Researcher: The target is a Nocardia protein with a resolvase/invertase-type recombinase catalytic domain, possibly just that domain: MTRPYMAPRPLGSSLPKAVGYLRLELSGSAWEREELALLELAGQHRYDLVKTLRIGPQVWEPVSRLLIVVRRMGAEAVVTPTLDHVGAPEEVQRVCHLIVGSPGLILPRLNSFGGGR

The starting nanobody, numbered sequentially rather than by an antibody scheme, is: QVQLQESGGGLVQAGGSLRLSCAASGSSIRFYSVGWYRQAPGKEREFVATIGSLGRTKYADSVKGRFTISRDNAKNTVYLQMNSLKPEDTAVYYCAVTDGGDPEILSEVEYWGQGTQVTVSS

How does it sit?

Modeller: All structures and binding effects here are computer predictions, not laboratory measurements. The binder's CDR1 lies along a target helix, with F31 against L67, I68 and R71. CDR2 and CDR3 flank the target loop carrying W60 and E61, while acidic CDR3 residues pair with the target's R65 and R72. Each mutant is compared with the baseline, the best design so far.

Researcher: What does S28->D + F31->Y + E108->S do to the binder?

Modeller: S28 grazes the target's R71, F31 rests on the helix and V95, and E108 forms a salt bridge with R65. The mutant is a far poorer predicted binder, with no reliable pose. Burying a hydroxyl or losing the salt bridge could be responsible.

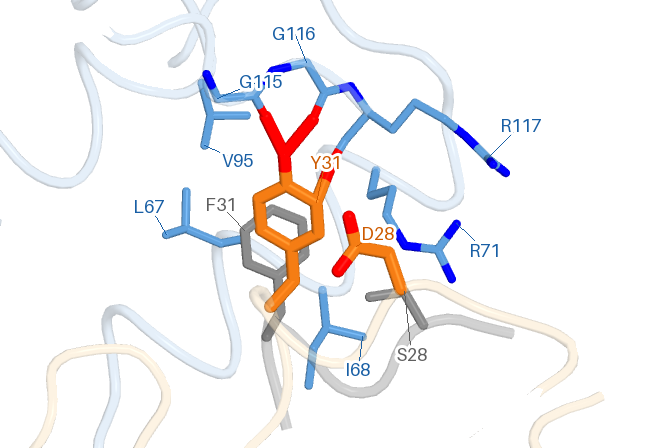
F31->Y and S28->D near the target's L67, I68, R71 and V95, with old side chains gray, new ones orange and target residues blue. Here and below, any dashes link polar atoms that lie close in one sampled model; the discussion ignores those that don't recur across predictions.

Researcher: And G52->L + G100->R + D102->E?

Modeller: G52 and D102 skim the target's W60, and G100 hydrogen-bonds backbone to backbone with W60 and E61. Predicted affinity falls sharply, and the placement becomes uncertain. Either glycine site may lack room for a large side chain.

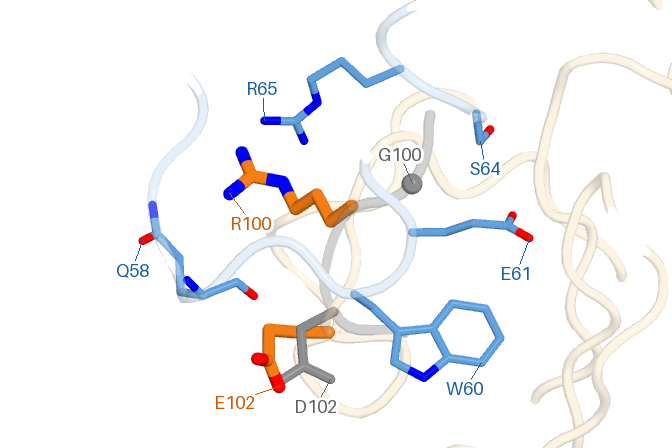
G100->R and D102->E, overlaid on the earlier pose, near the target's W60, E61 and R65.

Researcher: What about L54->S alone?

Modeller: L54 leans on the target's E91 and bonds to E61 through its backbone. The substitution is predicted to boost binding and joins the baseline. Serine keeps that bond and adds another to E61, although the binder's S33 and S53 lose theirs, and its K58 settles against W60. A small hydroxyl probably suits these acidic surroundings better than leucine.

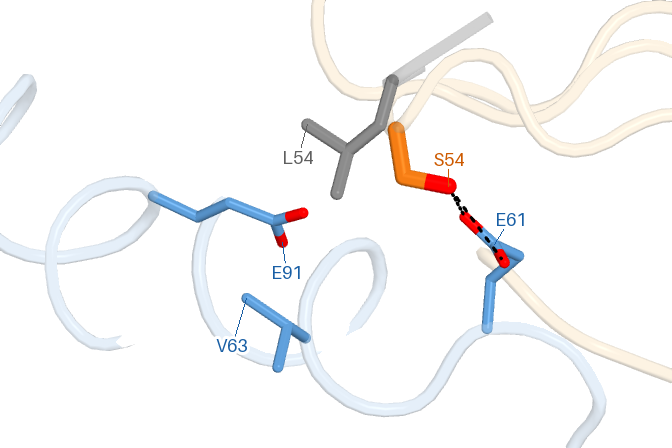
L54->S beside the target's E61, V63 and E91.

Researcher: How does S33->P fare?

Modeller: S33 now only brushes the target's W60, E61 and S64. The mutant scores below the baseline. Proline packs against S64, and the binder's S53 gains a hydrogen bond there, but the backbone bonds from F31 to S64 and from S54 to E61 disappear. The rigid ring may shift the loops.

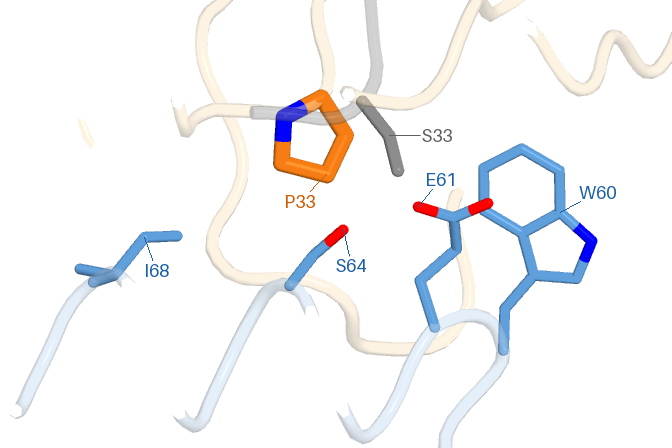
S33->P with the target's W60, E61, S64 and I68.

Researcher: Take S33->G + S53->V + R56->K.

Modeller: Both serines touch the target lightly, whereas R56 lies against W60 and hydrogen-bonds to its backbone. The combination is predicted to be very damaging, leaving no dependable pose. Lysine lacks arginine's flat guanidinium group, which may matter against tryptophan, but that substitution isn't isolated.

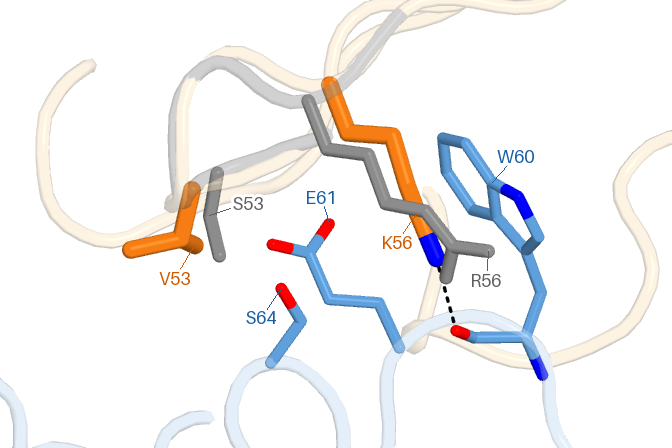
S53->V and R56->K near the target's W60, E61 and S64.

Researcher: What happens with F31->S + S53->H?

Modeller: F31 covers the target's L67, I68 and V95, while S53 is at the fringe of E61 and S64. This is a much poorer predicted binder, with no clear placement. Serine would probably leave that hydrophobic patch uncovered, though histidine may contribute.

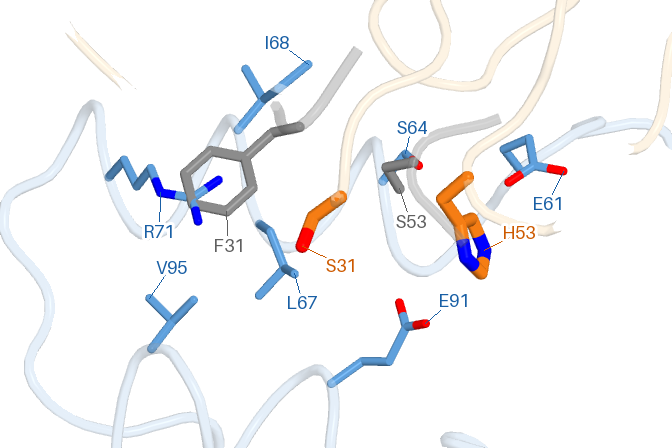
F31->S and S53->H near the target's E61, S64, L67 and I68.

Researcher: And F31->N + K58->M?

Modeller: F31 occupies the same patch, and K58 touches the target's W60. The pair scores far below the baseline and has no trustworthy pose. Polar asparagine seems ill suited to the patch, but methionine's effect can't be separated out.

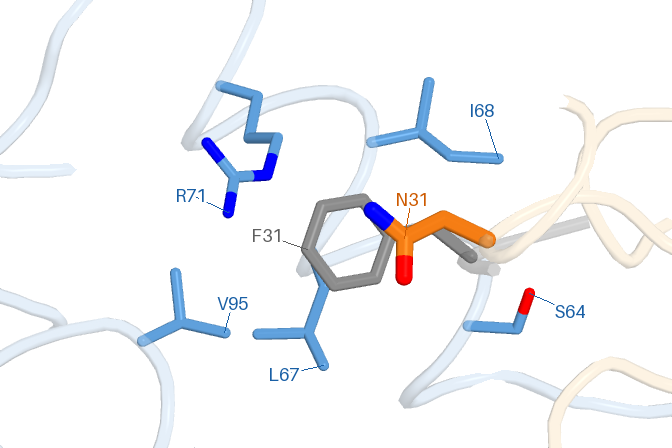
F31->N facing the target's L67, I68, R71 and V95.

Researcher: How about S28->D + F31->I + S53->Q?

Modeller: S28 has no steady contact, F31 lies on the helix, and S53 hardly reaches the target. Predicted affinity rises, and all three carry forward. I31 keeps the helix contacts and backbone bond to S64, though not the V95 contact. Q53 packs against V63 and S64 and bonds to E61 through its backbone. D28 just reaches R71, and the binder's R30 meets R94. Glutamine's reach plausibly helps, but the credit can't be divided.

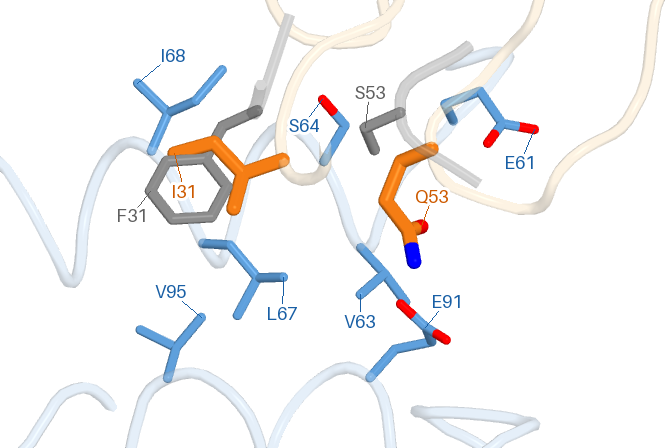
F31->I and S53->Q with the target's E61, V63, S64, L67 and I68.

Researcher: What does S54->H + D102->E give?

Modeller: S54 hydrogen-bonds to the target's E61, and D102 grazes W60. The pair is predicted to diminish binding greatly, and the pose is unresolved. Histidine may be too bulky there, although D102->E also appeared in an earlier steep drop.

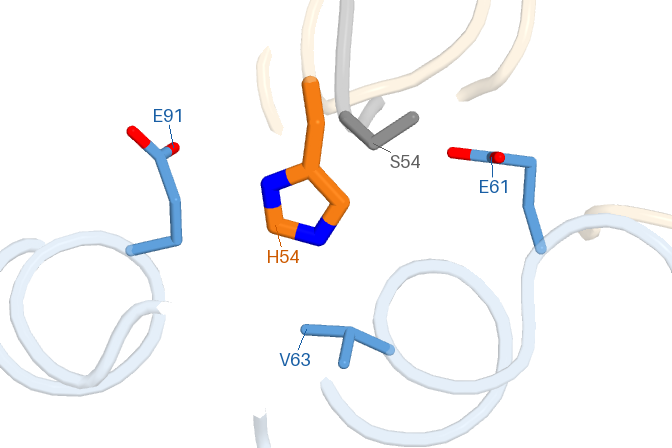
S54->H, overlaid on the earlier pose, near the target's E61, V63 and E91.

Researcher: Consider R30->D + G52->W.

Modeller: R30 lies against the target's R94 despite their like charges, and G52 skims W60 and E61. Predicted affinity drops steeply, with no convincing pose. Aspartate should relieve the repulsion, so crowding by tryptophan is the likelier cause, though unproven.

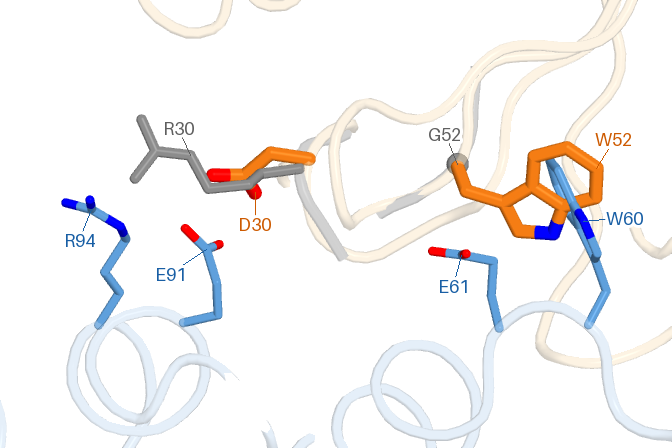
G52->W and R30->D, overlaid on the earlier pose, near the target's W60, E61, E91 and R94.

Researcher: And I31->Y + Y32->L?

Modeller: Both original residues rest on the target's I68, with I31 also on L67 and R71. The mutant scores well below the baseline and can't be placed reliably. Changing both neighbours may spoil their fit to the helix.

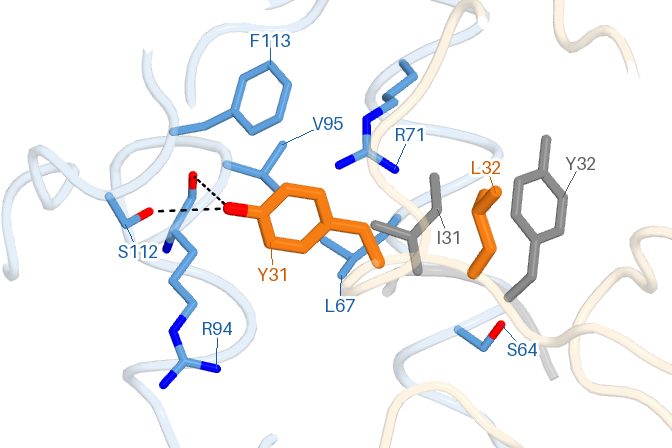
I31->Y and Y32->L near the target's S64, L67, R71 and V95.

Researcher: What about R30->I + S33->P?

Modeller: R30 still faces the target's R94, and S33 makes only glancing contacts. This is a better predicted binder and becomes the baseline. I30 scarcely touches the target, while P33 packs against E61 and S64. The binder's D28 now forms a salt bridge with R71, and Q53 reaches E91. Removing the charge repulsion may help. Proline scored lower on its own earlier, so its effect may depend on its neighbours.

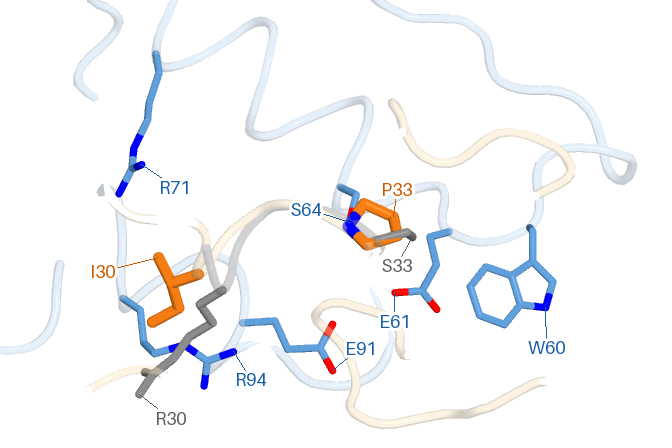
S33->P and R30->I with the target's E61, S64, R71 and R94.

Researcher: How does I30->R + Q53->F + S54->L compare?

Modeller: I30 is peripheral, while Q53 and S54 hydrogen-bond to the target's E91 and E61 respectively. Predicted affinity falls. R30 finds no stable partner. F53 and L54 keep their backbone bonds to E61 and pack against V63 and E91, but the side-chain hydrogen bonds are gone. Extra hydrophobic contact apparently doesn't compensate.

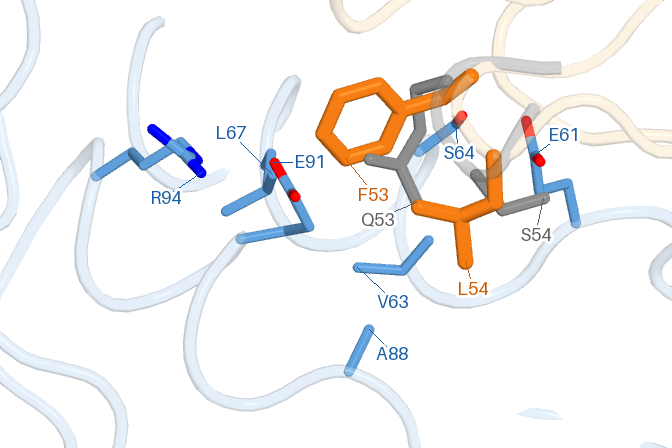
Q53->F and S54->L among the target's E61, V63, L67, A88 and E91.

Researcher: What does D28->Y do?

Modeller: D28 holds the salt bridge to the target's R71. The substitution is predicted to be damaging. Tyrosine packs against R71 and hydrogen-bonds to it, but a neutral ring seems to be worth less here than the opposite charge.

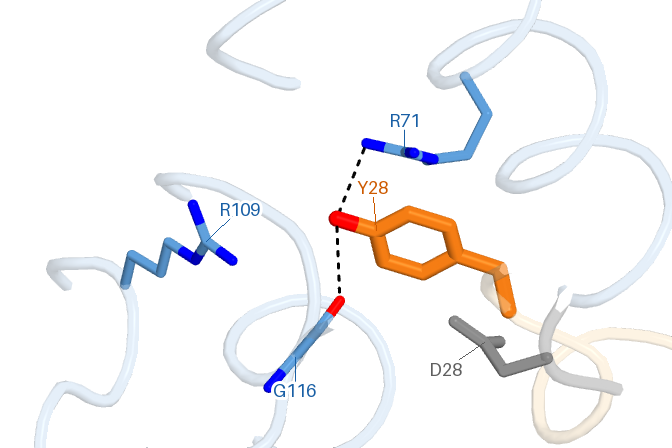
D28->Y near the target's R71, R109 and G116.

Researcher: And G100->M?

Modeller: G100 pairs its backbone with that of the target's W60 and E61. The mutant scores far below the baseline. Methionine lies against R65, but the backbone pairing vanishes, as does the salt bridge from the binder's D99 to R65. That close approach probably needs glycine's small size or flexibility.

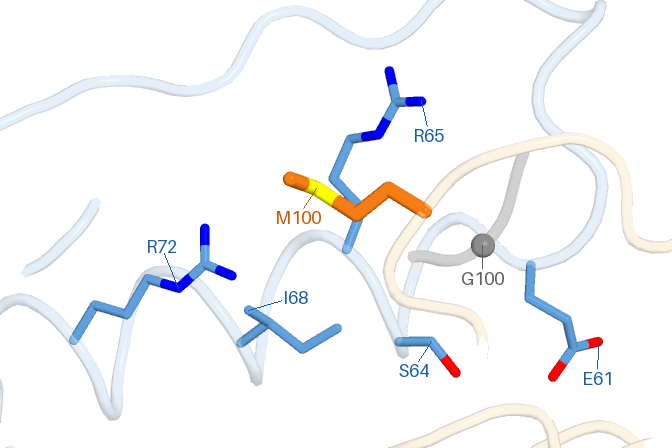
G100->M near the target's E61, S64, R65 and I68.

Researcher: What about I31->Y + Q53->F?

Modeller: I31 sits on the target's L67, I68 and R71, and Q53 hydrogen-bonds to E91. The result is a poorer predicted binder. Y31 trades I68 for V95, while F53 reaches L67 and R94 but gives up the bond to E91. Either loss could explain it.

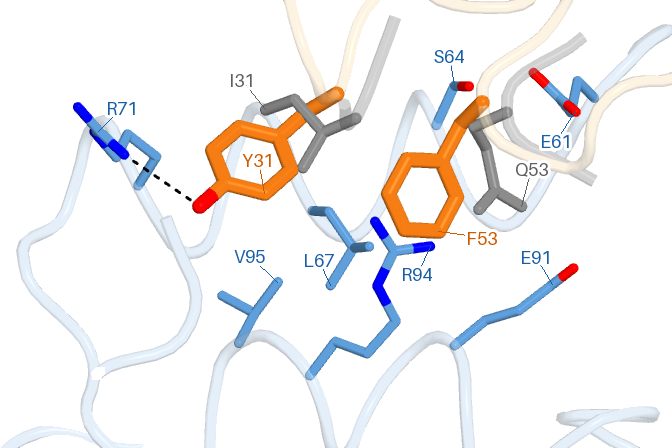
Q53->F and I31->Y with the target's S64, L67, R71, E91 and V95.

Researcher: Which design comes out best, and what does this target want?

Modeller: The best carries S28->D + R30->I + F31->I + S33->P + S53->Q + L54->S. It is a far better predicted binder than the start, with a confidently modelled interface: QVQLQESGGGLVQAGGSLRLSCAASGSDIIIYPVGWYRQAPGKEREFVATIGQSGRTKYADSVKGRFTISRDNAKNTVYLQMNSLKPEDTAVYYCAVTDGGDPEILSEVEYWGQGTQVTVSS

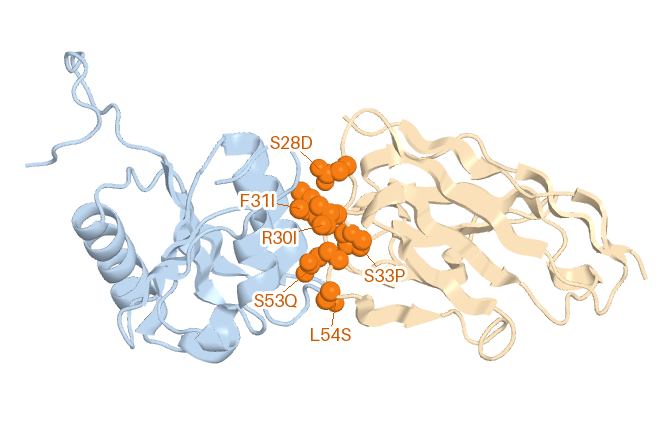
The final complex, with the target pale blue, the binder pale orange and side chains that differ from the start as orange spheres.

Modeller: The predictions favor a binder that holds both the W60–E61 loop and the adjoining helix. At the loop, they favor G100 for backbone pairing, with T50, R56 and P103 around the target's W60. Facing the target's E61 and E91, they favor hydrogen-bonding side chains, S54 and Q53, over hydrophobic ones. Along the helix, they favor a nonpolar residue at binder position 31, supported by Y32, and acids at 28 and 99 opposite the target's R71 and R65.

The clearest things to avoid are replacing G100 and giving up the charge at 28. The evidence against bulk at 52, hydroxyl or amide groups at 31, and a positive charge at 30 is weaker because it comes from combined substitutions, and P33 is favored only in context.